User: The target is the ribosome-associated translation inhibitor RaiA from a Lentisphaerota bacterium, and the binder is an antibody Fv.

Target sequence: MPIDVTVRHAVVSSALQKYVRTAAAEMLEEFPSAIHIHVVLDVAEHGRKKSAEVIVRVKRHGTKEATATADNWRLAVDEAFDRLERQLRKLQEREEVRRR

Starting design: VH: QVQLPESGPRLVKPSETLSLTCSVSGESINRQTYIWTWIRQHPGKGLEWIGNIYVGGLTYYSPSLKTRLTISIDTSKNQFYLRLNSATAADTAVYYCARITERYRPYSGLLYKMDVWGQGTTVTVSS VL: DIVMTQSPLSLPVTPGEPASISCRSSQSLLAEIGTTFLDWYLQKPGQSPQLLIYLVSNRFSGVPDRFSGSGSGTYFTLKISRVEAEDVGVYYCMQSIENSDTFGQGTKVEIK

Here is the predicted structure of the unmutated complex.
């Protein structure tokens, strides 16, 4: 329920889905205010590029998202999660200061 | 120190349901990066994977058992369960529960290891 | 269904000598994410299985460095550089690349 993975215009391996779900699971554990993650895997440029969009619902802050496109799935996923992690760290730091 | 004691009836009659409990001690079962696993070993034979469950309830079952098999989890009791319907003598085995730990390693891949095993419990299916 | 085939199935050894066990898979265990999903377990007499090597070549915590794993694709090897008496038992390889894990048949290592 807290992690959804959608695949568009492609077929992806069980190992890739496992990889994506684990990345999302670690993000949920690291950022307690994140309550749901949706990952969309898609292709571009007639299948030559792989796209990953990571969408997180954050308590009291709505939705944050990041997208990356790369030559392979792992790199697209890693870059999208890296970008989103940076956003969540900034938000977490502001929340901690605000509460104090 | 994580421990995974298995428990349940040691003798099951044919056609009845084989039911086992794995009690997780030393840590919370409620971790999104853990997978909880059942494995069995028939007398004098090798290891056979039965199935996995994630905390959110997602399950994967061995194709040979899936029509009779249910794995479930109760995070409030820190336990997960095996139910195997319509037991036969062929289900006589030592049953193990185990934990799989997954780690996301960006740009390197996935860490995946079945790193904690229970001590095993023997179930005999006999008249 | 991925079939895992171990060789040999029985391996008598002399303490102090090296030992080698092979494992073949019916399909490649290299995933597109760059991970190769092959593990090794040891079941000592009267005990539950224990993890030795995960993901081809990573020694699990507490496993002596005389144990090493190698291989790629469909062929993998577990080596013991100098067998000790405590190394007796049944060794299993396992694949986990798909959502249906499979063990090899086991290799029984015993003292001659």
């Amino acid at each position: 329920m807290p992690i959804d993975v959608t695949v568009r215009h492609a077929v992806v391996s069980s190992a890739l889905q496992k990889y994506v779900r684990t990345a999302a699971a670690e993000m949920l554990e690291e950022f307690p205010s994140a309550i749901h993650i949706h990952v969309v895997l898609d292709v571009a440029e007639h299948g030559r590029k792989k796209s990953a969009e990571v969408i997180v619902r954050v308590k009291r802050h709505g939705t944050k998202e990041a997208t990356a496109t790369a030559d392979n799935w792992r790199l697209a996923v890693d870059e999208a999660f890296d970008r989103l992690e940076r956003q969540l760290r900034k938000l977490q730091e502001r929340e901690e200061v605000r509460r104090r | 120190q994580v421990q995974l004691p298995e428990s349940g009836p040691r003798l099951v009659k044919p056609s009845e349901t084989l039911s086992l409990t794995c009690s997780v001690s030393g840590e919370s079962i409620n971790r999104q990066t853990y997978i909880w696993t059942w494995i069995r070993q028939h007398p004098g034979k090798g290891l056979e994977w039965i199935g996995n469950i994630y905390v959110g309830g997602l399950t994967y079952y061995s194709p040979s058992l899936k029509t009779r098999l249910t794995i479930s989890i109760d995070t409030s009791k820190n336990q997960f369960y095996l139910r195997l319907n319509s037991a036969t003598a062929a289900d006589t085995a030592v049953y193990y529960c185990a934990r799989i730990t997954e780690r996301y390693r960006p740009y390197s891949g996935l860490l995946y290891k079945m790193d904690v095993w229970g001590q095993g419990t023997t179930v005999t299916v006999s008249s | 269904d991925i079939v895992m085939t171990q060789s040999p199935l029985s391996l008598p050894v002399t303490p102090g000598e090296p030992a080698s066990i092979s494992c073949r898979s019916s399909q490649s265990l290299l995933a597109e994410i760059g991970t190769t999903f092959l593990d090794w377990y040891l079941q000592k007499p009267g005990q539950s299985p224990q993890l030795l090597i995960y993901l081809v070549s990573n020694r699990f915590s507490g496993v002596p460095d005389r144990f090493s794993g190698s291989g790629s694709g469909t062929y993998f090897t577990l080596k013991i550089s100098r067998v000790e008496a405590e190394d007796v038992g049944v060794y299993y390889c396992m694949q986990s690349i798909e959502n249906s894990d499979t063990f090899g048949q086991g290799t029984k290592v015993e003292i001659k």

How does the antibody sit?

Reply: All structures and binding effects here are computed, not measured. Numbering is sequential along each chain.

The antibody lies along a target helix. In CDR-H1, heavy-chain R31 forms a salt bridge with target E29, while Q32 and T33 cover target A25. In CDR-H3, heavy-chain E102, Y104, L110 and Y112 span target K18 to E26, and Y107 reaches L75 and D78 on another helix. Light-chain E32 and I33, in CDR-L1, meet target L16.

User: What happens with heavy-chain P106G and G109T plus light-chain G34S?

Reply: Predicted affinity decreases. Heavy-chain P106 only grazes target Y19 and D78, and glycine makes no lasting contact. The other mutated sites stay marginal, near target R74. Yet heavy-chain Y107 loses its hold on target L75 and D78, and Y104 leaves target E26. Trading a rigid proline and flexible glycines may reshape the loops, though no mutation can be singled out.

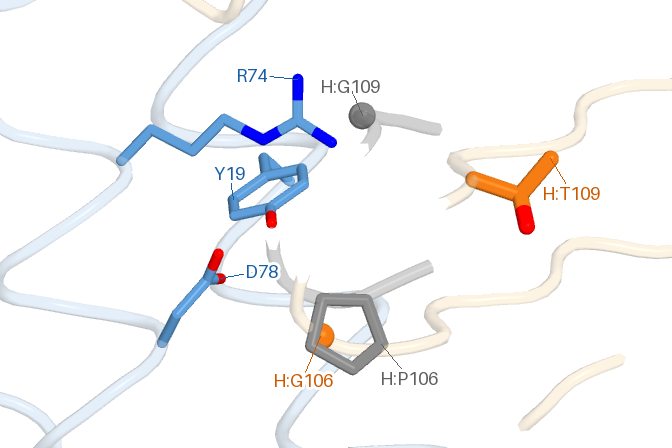
Heavy-chain P106G and G109T near target Y19, R74 and D78, with old side chains gray, new ones orange and target residues blue. Dashes in these pictures mark polar contacts in a single prediction; the text goes by what most predictions agree on, which may be fewer bonds.

User: And heavy-chain Q32Y?

Reply: The calculation favors it, and it becomes the running best. Tyrosine keeps glutamine's contact with target A25 and the backbone hydrogen bond to E29, while also reaching P2 and L28. The ring probably helps by covering more of this nonpolar patch.

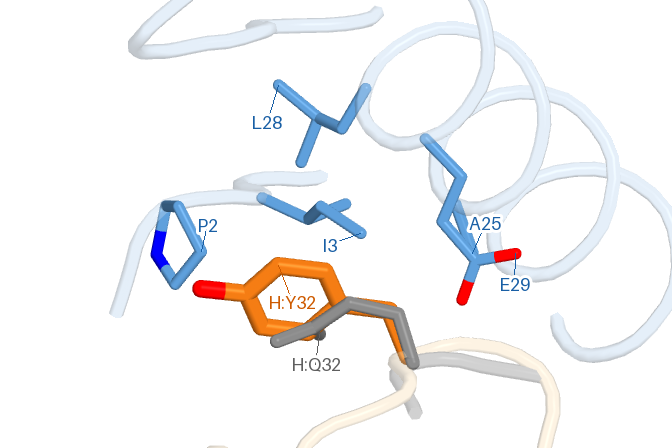
Heavy-chain Q32Y with target P2, A25, L28 and E29.

User: With Y32 in place, what about heavy-chain Y104R and G109E?

Reply: The pair is disfavored by the calculation. Heavy-chain Y104 lies against target Y19, T22, A23 and E26 and hydrogen-bonds to D78. Arginine forms salt bridges with E26 and D78 but no longer nestles against T22 or E26. Heavy-chain E109 finds no stable partner, and Y112 loses target K18. The new charge pairs may not repay the lost packing, or the glutamate may be costly.

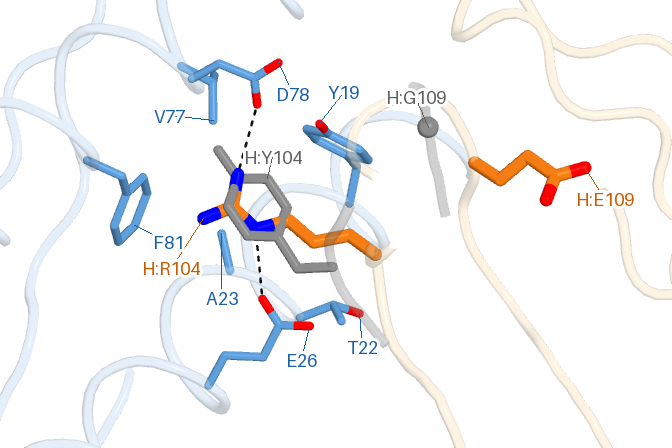
Heavy-chain Y104R and G109E with target Y19, T22, E26 and D78.

User: How do heavy-chain G56Q and R105S fare with light-chain F37S?

Reply: Predicted affinity decreases sharply. Heavy-chain Q56, in CDR-H2, reaches target M1 and P2, and S105 gains a backbone hydrogen bond to target R74. Light-chain 37 loses only a faint touch on target A15. These contacts do not explain the drop, though the phenylalanine might support neighboring loops.

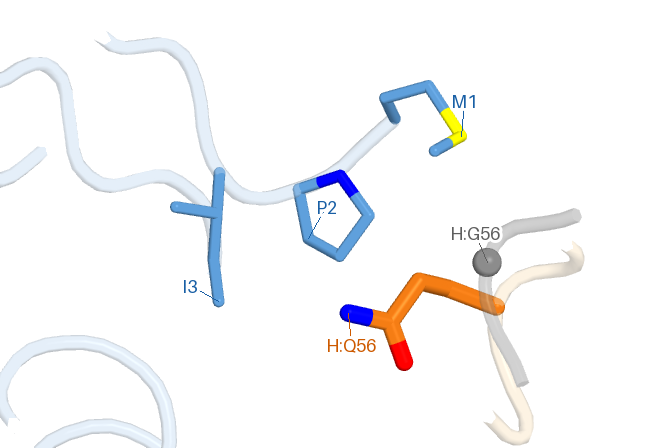
Heavy-chain G56Q with target M1, P2 and I3.

User: What does light-chain I33N do?

Reply: It is strongly disfavored, and the calculation finds no reliable binding arrangement. Isoleucine rests against target L16 and Y19, with a backbone hydrogen bond to R74. The new contacts cannot be trusted, but a polar amide plausibly suits that hydrophobic surface poorly.

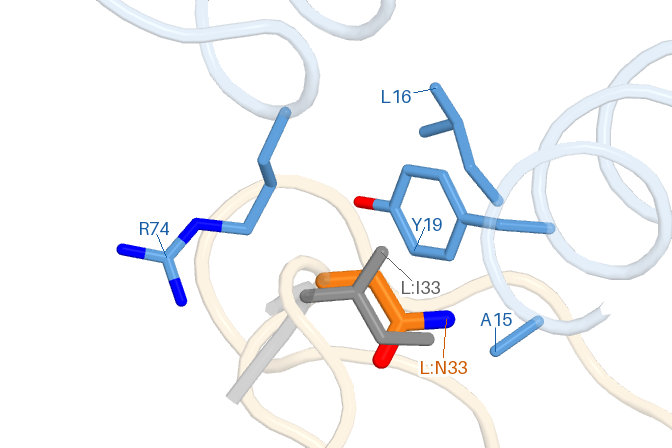
Light-chain I33N with target L16, Y19 and R74.

User: Suppose heavy-chain Y32W joins light-chain F37Y and I97L?

Reply: A large decrease in predicted affinity follows. Tryptophan keeps target P2 and A25 but trades packing against L28 for E29. Both light-chain sites lose their faint contacts around target A15, and light-chain S96 loses its backbone hydrogen bond to target K18. Either chain could be responsible.

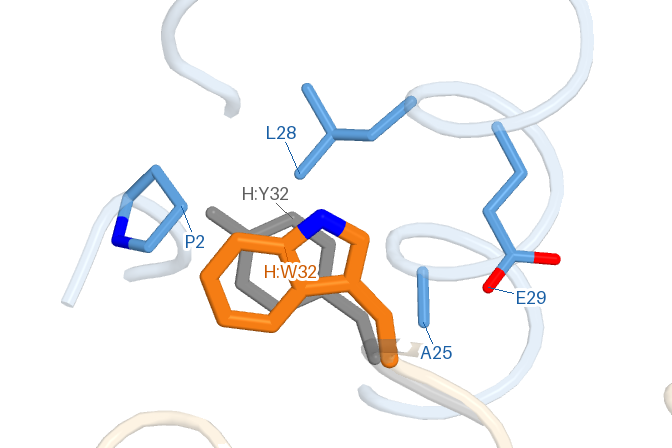
Heavy-chain Y32W with target P2, A25, L28 and E29.

User: What about heavy-chain G56F and Y112W?

Reply: Predicted affinity increases, and both mutations enter the running best. Where glycine hardly reaches target M1, phenylalanine lies against M1 and P2, a nonpolar surface suited to a ring. Heavy-chain W112 has less contact with target K18 than tyrosine does, and T33 loses contacts with target E29. F56 is thus the likelier contributor, but it is not tested alone.

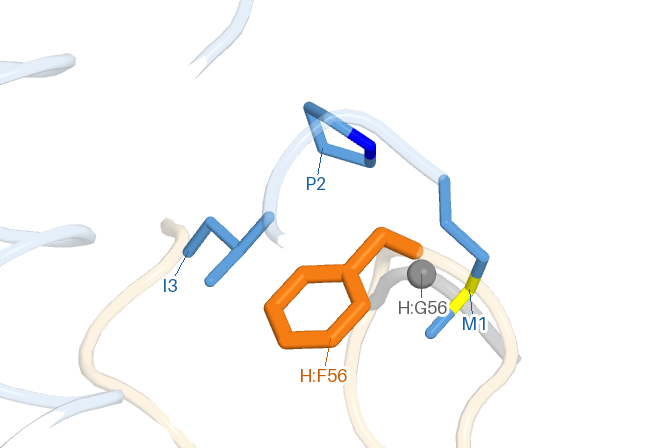
Heavy-chain G56F with target M1, P2 and I3.

User: From there, how do heavy-chain Y104Q and Y107W do?

Reply: The calculation disfavors them. Glutamine stays against target Y19, T22 and A23 and hydrogen-bonds to the Y19 backbone, but gives up the bond to D78. Tryptophan loses tyrosine's contacts with target L75 and D78. Loosening both links to that helix could explain the decline.

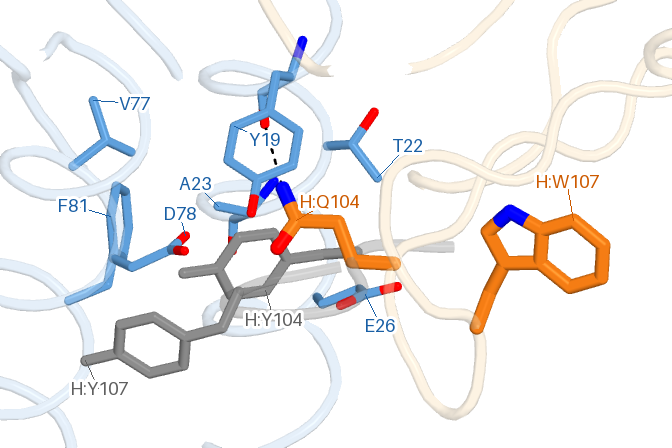
Heavy-chain Y104Q and Y107W with target Y19, T22, A23 and D78.

User: And heavy-chain Y60L with G109I?

Reply: Here predicted affinity decreases. In the running best, heavy-chain Y60 of CDR-H2 hydrogen-bonds to target R21, which leucine's side chain cannot do. Isoleucine merely brushes target R74. Threonine, glutamate and isoleucine at 109 each appear in a disfavored mutant, so the loop may need glycine, although other mutations always accompany them.

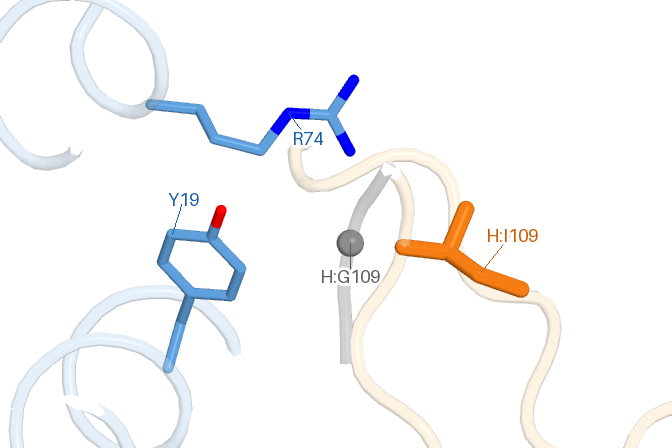
Heavy-chain G109I near target Y19 and R74.

User: What does light-chain E32D change?

Reply: Predicted affinity is about the same, so the running best stands. The shorter aspartate keeps the hydrogen bond to target S13 but no longer reaches L16, and light-chain N99 loses a bond to target S14. Either acid seems adequate.

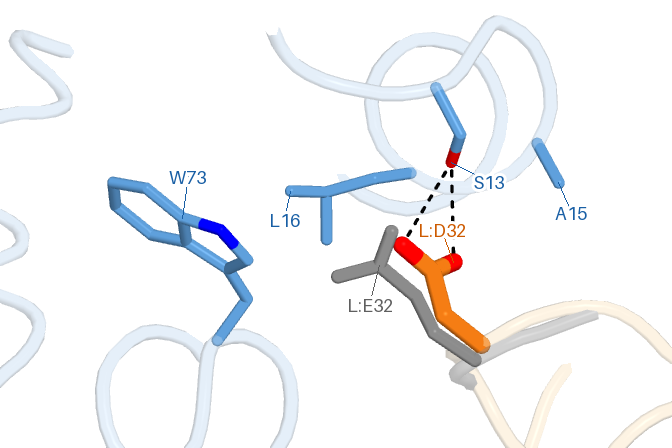
Light-chain E32D with target S13 and L16.

User: What if light-chain E32D comes with heavy-chain E102S and Y104H?

Reply: This mutant is favored by the calculation, and all three mutations join the running best. Serine preserves glutamate's hydrogen bond to target T22 without the charge. Histidine gives up packing against target E26 but hydrogen-bonds to Y19 as well as D78, as a compact ring with two nitrogens can. Heavy-chain Y107 also gains bonds to target R74 and D82. Light-chain D32 still bonds to target S13 and is neutral alone, so the gain probably comes from one or both heavy-chain mutations.

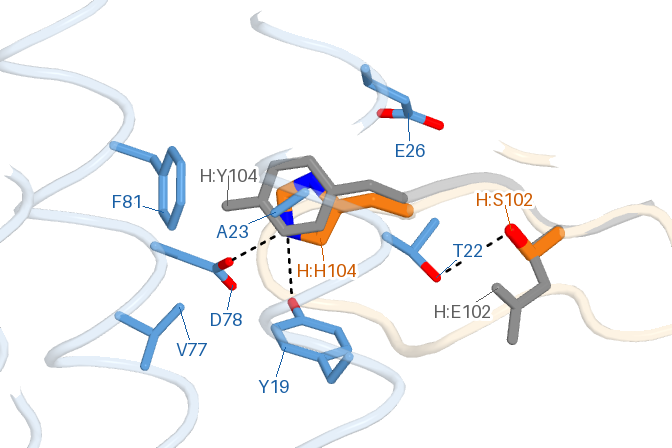
Heavy-chain Y104H and E102S with target Y19, T22, E26 and D78.

User: On that design, what about heavy-chain Y32F, R105Y and S108W?

Reply: Predicted affinity hardly moves, and none is kept. Phenylalanine reproduces tyrosine's contacts, suggesting the hydroxyl is dispensable. The new rings at 105 and 108 only skim the target, and 108 loses its backbone bond to target R74. Heavy-chain H104 swaps its bonds to target Y19 and D78 for one to E26, so that particular network appears replaceable.

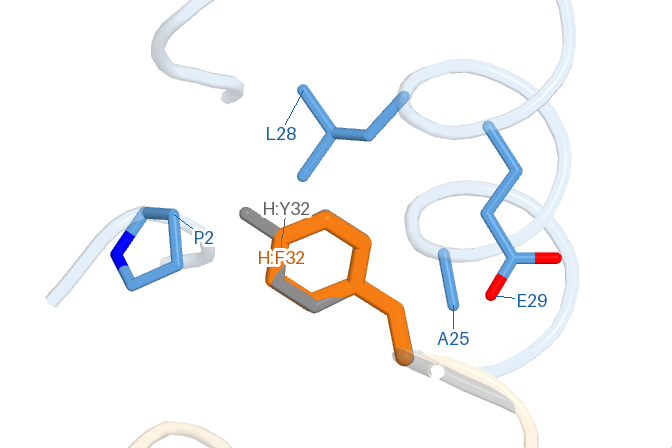
Heavy-chain Y32F with target P2, A25, L28 and E29.

User: And heavy-chain Y32L, Y107F and S108I?

Reply: The calculation shows no clear preference, leaving the running best as it is. Leucine covers target A25, L28 and E29 but misses P2. Phenylalanine retains target L75 and the backbone bond to D78, while losing D82 and R74. Isoleucine keeps serine's backbone bond to R74. The retained contacts seem sufficient, unless gains and losses cancel.

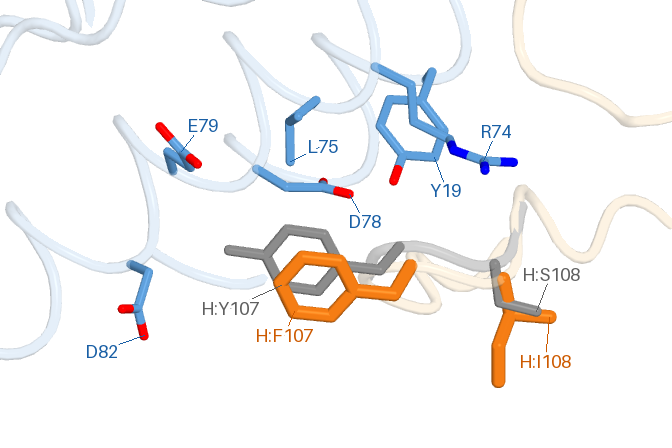
Heavy-chain Y107F and S108I with target R74, L75, D78 and D82.

User: How does light-chain E98L fare?

Reply: It leaves predicted affinity essentially unchanged and is not adopted. This CDR-L3 residue loses its hydrogen bond to target S14 but keeps the backbone bond to K18, so the carboxylate appears to add little.

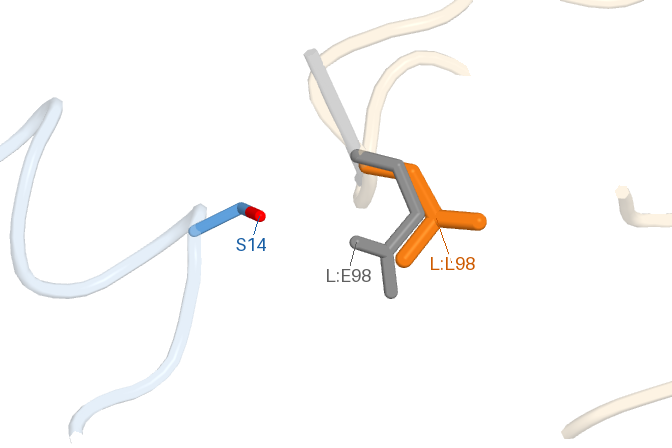
Light-chain E98L beside target S14.

User: What about heavy-chain S108A?

Reply: Again, predicted affinity holds steady, and serine stays. Its backbone bond to target R74 fades to a slight touch with alanine. Together with the tryptophan and isoleucine mutants, this suggests a tolerant position.

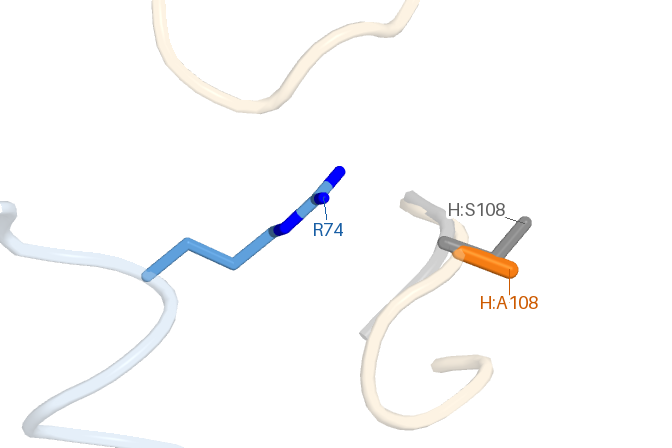
Heavy-chain S108A beside target R74.

User: Which design is best overall?

Reply: The one carrying heavy-chain Q32Y, G56F, E102S, Y104H and Y112W with light-chain E32D. Its predicted affinity is far above the starting design's, and its interface is modelled with confidence.

Final design: VH: QVQLPESGPRLVKPSETLSLTCSVSGESINRYTYIWTWIRQHPGKGLEWIGNIYVFGLTYYSPSLKTRLTISIDTSKNQFYLRLNSATAADTAVYYCARITSRHRPYSGLLWKMDVWGQGTTVTVSS VL: DIVMTQSPLSLPVTPGEPASISCRSSQSLLADIGTTFLDWYLQKPGQSPQLLIYLVSNRFSGVPDRFSGSGSGTYFTLKISRVEAEDVGVYYCMQSIENSDTFGQGTKVEIK

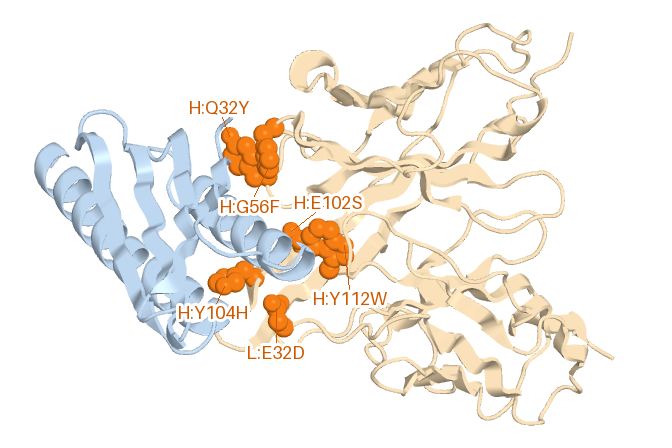
The final complex, with the target pale blue, the binder pale orange and side chains that differ from the start as orange spheres.

User: So what does this target want from a binder?

Reply: The predictions favor covering its nonpolar patches: tyrosine at heavy-chain 32 over target P2, A25 and L28, with phenylalanine or leucine apparently tolerated; probably phenylalanine at heavy-chain 56 against target M1 to I3; and hydrophobic isoleucine at light-chain 33 against target L16 and Y19.

In CDR-H3, they favor serine at 102 by target T22 together with histidine at 104 by Y19 and D78, and tyrosine or phenylalanine at 107 against target L75. Heavy-chain R31 and L110 also contact the target in the best design, but are never varied. Heavy-chain 108 and light-chain 98 look permissive.

The clearest thing to avoid is a polar residue like asparagine at light-chain 33. On evidence from combined mutations only, the predictions also caution against tryptophan at heavy-chain 32 or 107, arginine or glutamine at heavy-chain 104, and replacing heavy-chain Y60, P106 or G109, or light-chain F37.